Engineer: The target is a thioredoxin domain-containing protein from Comamonadaceae, possibly just one domain of it: MANASAIEPTVRVVCLCASWCGVCRDFVSQYQETMRATPSVVFDWYDIEDDVERLGDVDVESFPCILIGVQGEPVFFGPITPNRGSLELLIQRAPNMTPLPQSQVDRDRLETILRIK

The starting design is a 75-residue minibinder: MDIDELIARLRRRRRIYEMLMRIYEQAIAYYRENGARAPNYGFYLTREDYRTVLRRLRRLKRRYRRIAFLLALLQ

Predicted starting complex, target first:
């Protein structure tokens, strides 16, 4: 099967977590395994307090909280089941997901987070 | 820095502190209901994590009150 020189959308995954939360500490290895399994995806990890200046007033309900962007547009934002399988499924679906609506109150904040270098 | 810019910065910081306080209070409530045994995902705290969150919440409440006081003086 010939590899097309793929014009694949850039997928970026951001995890928002806290070091005082055991779920976050336990999720680190699953996140790293997912990173290794999906090398075409850009992964970031931010602490809601340590990285607050970069994150701003983003509303996180519980951990782990995942933000996924496709070509810089947010397509998913919310908590997930903290395992590799759940994250991989979400990543696989991301290119086909509808971007979050422009009317969503926090959308501009989520776009800003997706642009952090 | 003029006064309008100062007020805007204080309001932004107040919103950030409000968000952090909500998260910390949720974690505290979860621990009080479930203890250190987390049966699944969400918030899972050891006793030491709980004490850390309590300490951080106290600090945050002090900072929040100071911001609220400053905004009341400026408005």
């Amino acid at each position: 099967m010939a590899n097309a020189s793929a014009i694949e959308p850039t997928v970026r995954v951001v995890c928002l977590c806290a070091s005082w939360c055991g779920v976050c500490r336990d999720f680190v290895s699953q996140y790293q395994e997912t990173m290794r399994a999906t090398p075409s995806v850009v992964f970031d990890w931010y602490d809601i307090e340590d990285d607050v200046e970069r994150l701003g007033d983003v509303d996180v309900e519980s951990f782990p909280c995942i933000l996924i962007g496709v070509q810089g547009e947010p397509v998913f934002f919310g908590p997930i089941t903290p395992n590799r399988g759940s994250l991989e499924l979400l990543i696989q679906r991301a290119p086909n997901m509808t971007p979050l609506p422009q009317s969503q109150v926090d959308r501009d904040r989520l776009e800003t987070i997706l642009r952090i270098k | 820095m003029d006064i309008d810019e100062l007020i805007a910065r204080l309001r932004r910081r107040r919103r950030i502190y409000e968000m952090l306080m909500r998260i910390y209070e949720q974690a505290i409530a979860y621990y009080r209901e479930n203890g250190a045994r987390a049966p699944n995902y969400g918030f899972y705290l050891t006793r030491e994590d709980y004490r850390t969150v309590l300490r951080r919440l106290r600090r945050l409440k002090r900072r929040y009150r100071r911001i609220a006081f400053l905004l009341a003086l400026l408005q």

What does the site look like?

Analyst: The target presents Trp20 near hydrophobic Ile48, Val60 and Phe63, with acidic Glu49, Asp57 and Asp59 along one side. The binder meets it with two helices and the loop between them. All structures and outcomes here are computed, and none is measured.

Engineer: The starting design is our baseline. What does R22E/D49T do?

Analyst: It is predicted to bind far worse, with no reliable pose. In the baseline, the binder's Arg22 forms a salt bridge with target Asp59, and its Asp49 forms one with target Arg25. Reversing one charge and removing the other probably spoils both pairs.

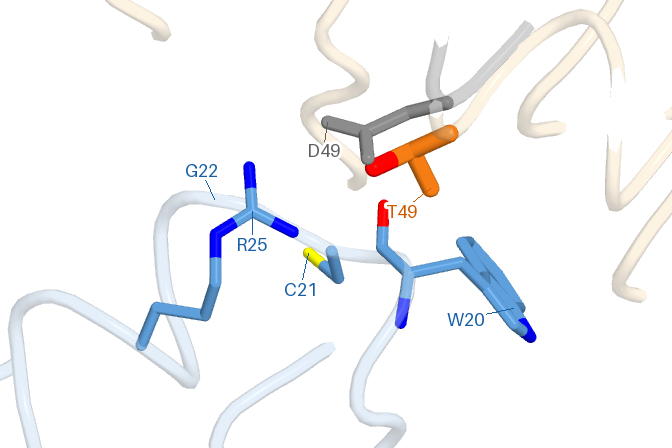
D49T laid onto the earlier pose near target Trp20 and Arg25, with the old side chain gray, the new one orange and target residues blue. In every panel, a dashed line is a polar contact in that particular model; the text follows the consensus of the predictions, so the two can differ.

Engineer: And L20F/R56E?

Analyst: The calculation strongly disfavors it and cannot place it confidently. The binder's Leu20 rests against target Ile48, and its Arg56 pairs with target Glu49. Phenylalanine may crowd the first contact, while glutamate would face a like charge at the second.

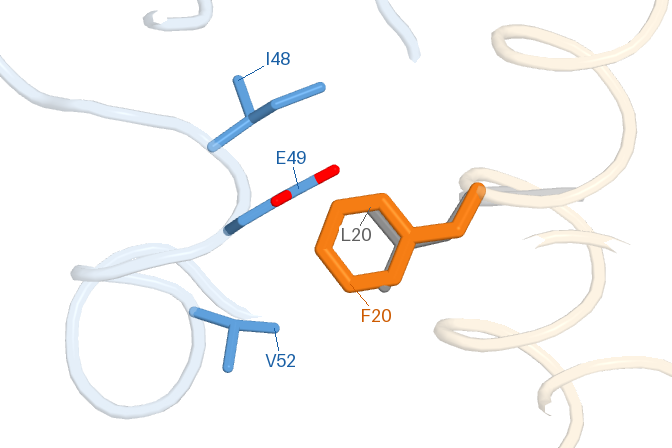
L20F with target Ile48, Glu49 and Val52.

Engineer: What about A27M/L45I?

Analyst: That variant is far inferior by the score, and its pose is uncertain. Binder residues Ala27 and Leu45 both lie against target Trp20, so a longer or differently branched side chain may fit poorly around the ring.

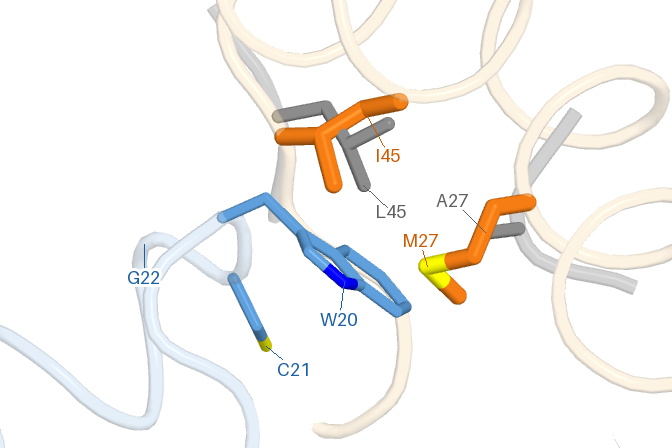
A27M/L45I with target Trp20, Cys21 and Gly22.

Engineer: How does I23V/Y41H fare?

Analyst: It scores about level with the baseline, which stays. At binder position 23, valine keeps isoleucine's contacts with target Trp20, Ile48 and Phe63 but misses Val60. In the loop, His41 packs against target Pro82, which tyrosine only grazed. The changes may be minor, or may cancel.

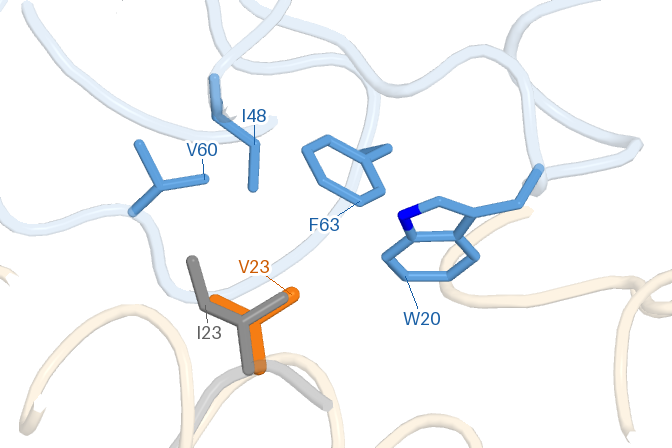
I23V with target Trp20, Ile48, Val60 and Phe63.

Engineer: Suppose we take I23G/L45S.

Analyst: Predicted binding is much worse, and no dependable pose emerges. Both edits strip away hydrophobic side chains that cover target Trp20. Glycine could also weaken the binder's first helix.

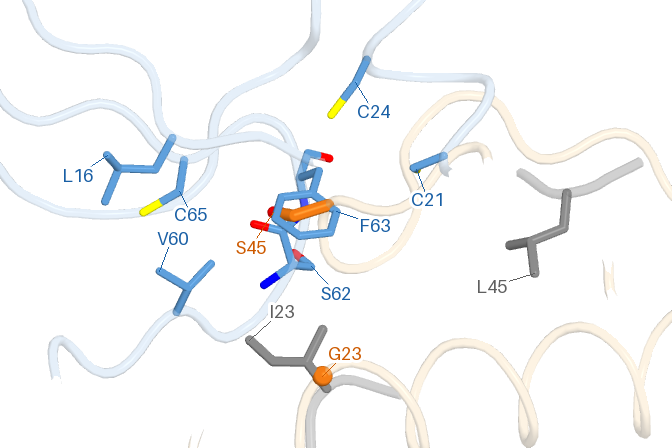
I23G/L45S laid onto the earlier pose, with target residues including Val60, Ser62 and Phe63.

Engineer: What happens with Y44R/L60T?

Analyst: The calculation strongly favors it, and it becomes the baseline. The binder's Arg44 keeps tyrosine's packing and backbone hydrogen bond with target Gly22. It adds another hydrogen bond to that backbone, contact with target Val23 and a salt bridge to target Asp26. Binder position 60 has no steady contact before or after, so the long, positive arginine is the likelier cause, though it is not isolated.

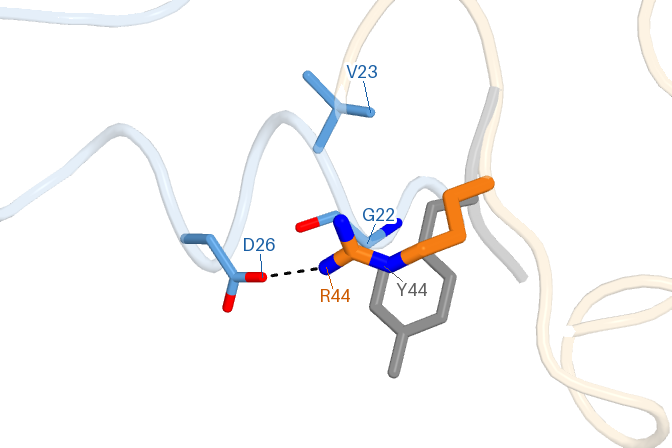
Y44R with target Gly22, Val23 and Asp26.

Engineer: From there, D4A/D49E?

Analyst: It is predicted to bind far worse. The binder's Glu49 touches target Trp20 and pairs with Arg25 just as aspartate does, and binder position 4 makes no lasting contact either way. The contacts do not explain a drop this large.

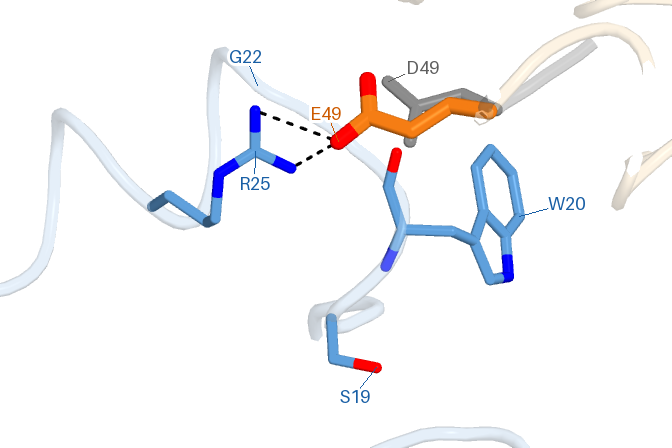
D49E with target Trp20, Gly22 and Arg25.

Engineer: And R13M/F43Y?

Analyst: By the score, it is inferior. Methionine at binder position 13 gives up arginine's salt bridge to target Glu53. Tyrosine at 43 keeps the packing against target Trp20, Ser62 and Phe63 and adds a hydrogen bond to the Glu61 backbone. The lost charge pair may outweigh that bond.

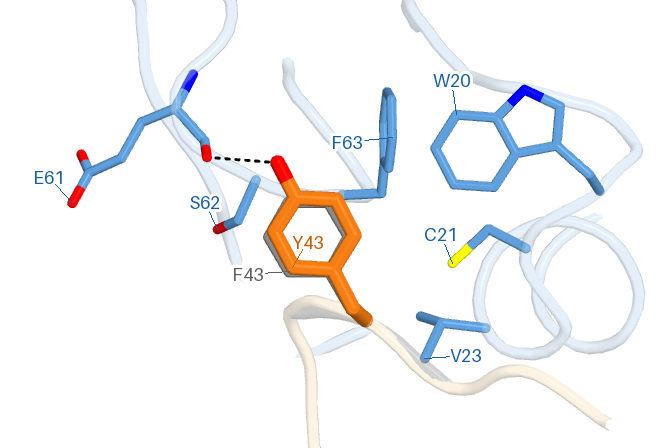
F43Y with target Trp20, Glu61, Ser62 and Phe63.

Engineer: Where does G42Q/R44I land?

Analyst: It is heavily disfavored by the calculation. The binder's Gly42 makes a backbone hydrogen bond with target Phe63, whereas glutamine merely touches Ser62. Isoleucine at 44 retains the backbone pairing with target Gly22 but loses the extra hydrogen bond and the Asp26 salt bridge. The loop probably loosens at both points.

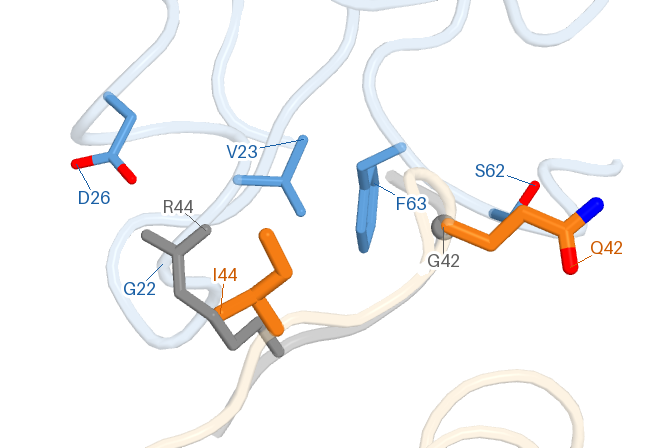
G42Q/R44I with target Gly22, Asp26, Ser62 and Phe63.

Engineer: What about G42Y/F43V?

Analyst: This variant is predicted to bind much worse. The backbone bond to target Phe63 disappears again, suggesting that the close approach needs glycine. The binder's Val43 only brushes target Cys21, where phenylalanine spanned Trp20, Ser62 and Phe63.

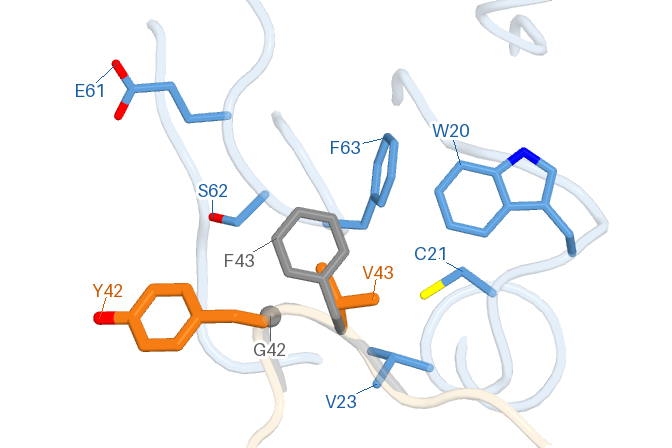
G42Y/F43V with target Trp20, Cys21, Ser62 and Phe63.

Engineer: How does I16L/R22N compare?

Analyst: It is far inferior by the score. Leucine at binder position 16 keeps the contacts with target Val52, Gly56 and Asp57 and adds Glu53. Asparagine at 22, short and neutral, loses the salt bridge to target Asp59, which seems the likelier cost.

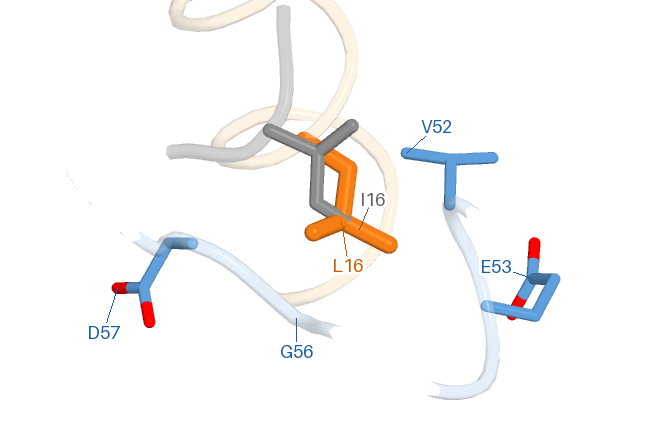
I16L with target Val52, Glu53, Gly56 and Asp57.

Engineer: And Q26R/A38G?

Analyst: It is predicted to bind better and takes over as the baseline. The binder's Gln26 hardly reaches the target, but arginine forms a salt bridge with target Asp59 and a hydrogen bond to the Val60 backbone. The binder's Met19 also gains contact with target Val58 and Asp59. Binder position 38 has no steady contact, so another positive charge at this acidic loop plausibly explains the gain, although glycine could contribute indirectly.

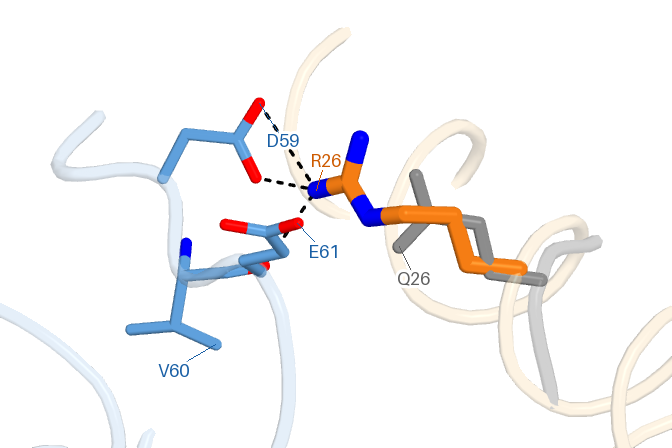
Q26R with target Asp59, Val60 and Glu61.

Engineer: On that baseline, what does D49K/R56P do?

Analyst: The calculation disfavors it by a wide margin, and the pose shifts. Lysine at binder position 49 pairs with target Asp26, abandoning Arg25 and Trp20. Proline at 56 touches target Trp20, but it loses the salt bridge to target Glu49 and probably distorts the second helix.

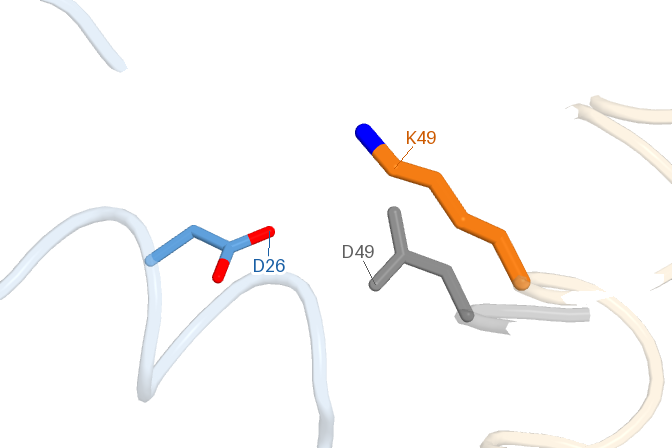
D49K with target Asp26, the old binder laid onto the new pose.

Engineer: What about M19Y/F43L?

Analyst: Predicted binding is far worse. The binder's Tyr19 gains target Val52 and a hydrogen bond to the Val58 backbone but leaves Asp59, and the binder's Arg15 loses its salt bridge to target Asp57. Leucine at 43 no longer reaches target Trp20 or Glu61, perhaps because it is smaller than the ring it replaces.

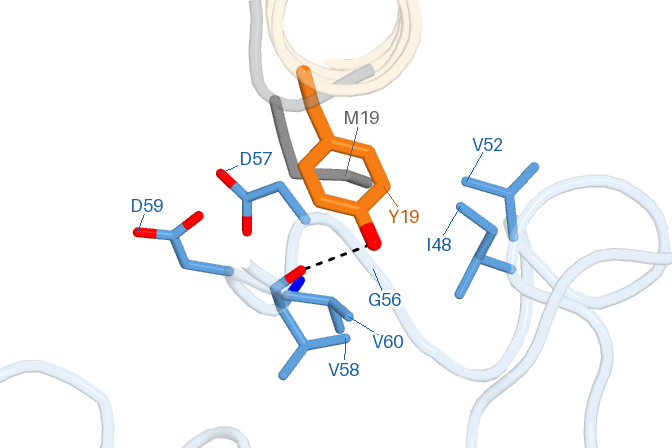
M19Y with target Val52, Asp57, Val58 and Asp59.

Engineer: And M19H/L20E?

Analyst: The score puts it far below the baseline. The binder's His19 hydrogen-bonds to the backbone of target Asp57 and Val58 but loses methionine's packing against Val58. Its Glu20 makes no steady contact, where leucine grazed target Ile48 and Glu49. Adding an acid near an acidic surface may be costly.

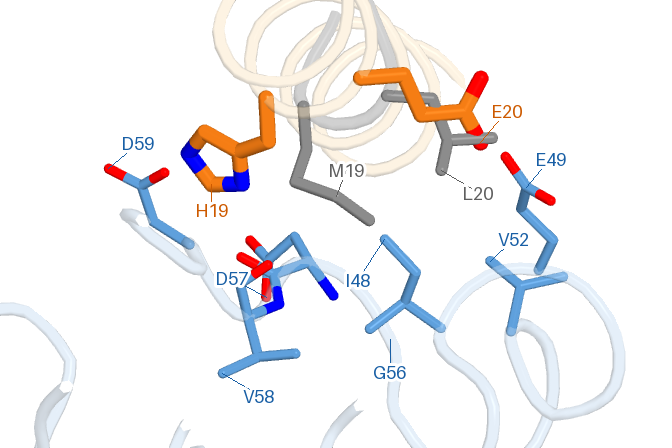
M19H/L20E with target Ile48, Glu49, Asp57, Val58 and Asp59.

Engineer: How about R26F/L45V?

Analyst: It is strongly disfavored by the calculation. Phenylalanine at binder position 26 loses both of arginine's bonds, to target Asp59 and Val60, and the binder's Met19 comes away from the same loop. Valine at 45 still touches target Trp20, so the lost arginine looks more important.

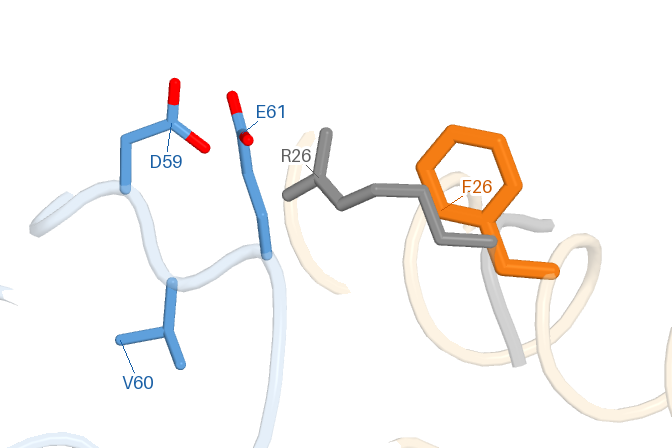
R26F with target Asp59, Val60 and Glu61.

Engineer: What does I23L/A27R give?

Analyst: It is predicted to bind far worse, in a shifted pose. The binder's Leu23 only skims target Ile48, where isoleucine packed against Trp20, Ile48 and Val60. Arginine at 27 trades alanine's contact with target Trp20 for hydrogen bonds to the Val60 and Glu61 backbone, and the binder's Gly42 loses its bond to target Phe63. The new polar contacts apparently cannot replace that snug fit.

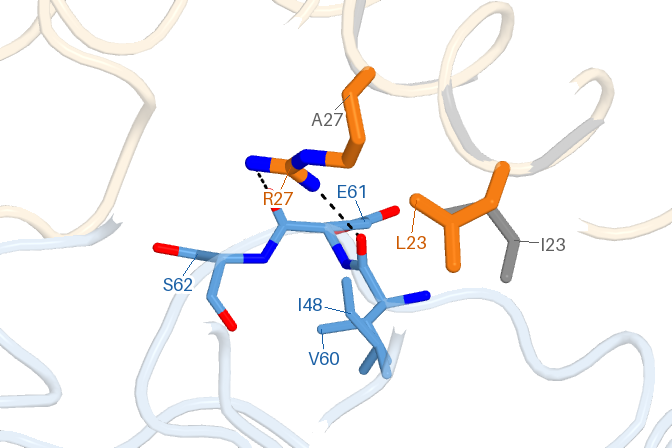
I23L/A27R with target Ile48, Val60 and Glu61, the old binder laid onto the new pose.

Engineer: Which design is best overall?

Analyst: The one carrying Y44R/L60T and Q26R/A38G. It is far superior to the start by the score, and its interface is confidently predicted.

Its sequence is: MDIDELIARLRRRRRIYEMLMRIYERAIAYYRENGARGPNYGFRLTREDYRTVLRRLRRTKRRYRRIAFLLALLQ

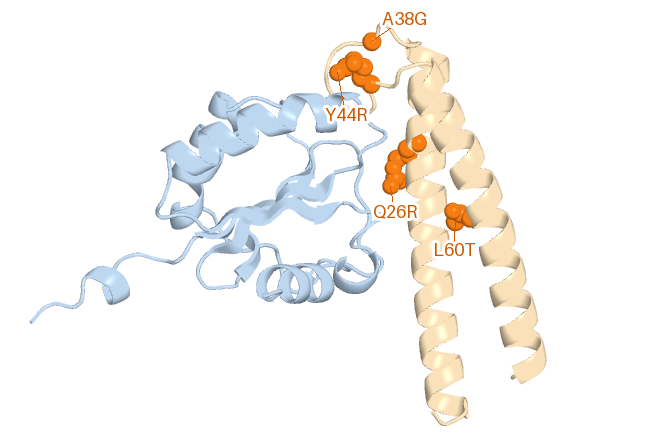
The whole final complex, with the target pale blue, the binder pale orange and side chains that differ from the start as orange spheres.

Engineer: So what does this target want from a binder?

Analyst: The predictions favor close hydrophobic packing around target Trp20, supplied by binder residues Ile23, Tyr24, Ala27, Phe43, Leu45 and Val53. Position 23 appears to suit a beta-branched side chain, 27 a small one and 43 an aromatic ring. The binder's Gly42 and Arg44 hold its loop to the target backbone at Phe63 and Gly22, while its Ile16 and Met19 pack along the target's acidic stretch.

Around that core, they favor binder arginines facing target acids: 12 and 13 toward Glu53, 15 toward Asp57, 22 and 26 toward Asp59, 44 toward Asp26 and 56 toward Glu49. Opposite target Arg25, they favor aspartate at binder position 49.

Because the edits come in pairs, these preferences are inferences. The calculation argues against removing or reversing those charges, adding a side chain at 42, shrinking 43 or enlarging 27, and a new hydrogen bond seldom appears to repay lost packing or a lost salt bridge.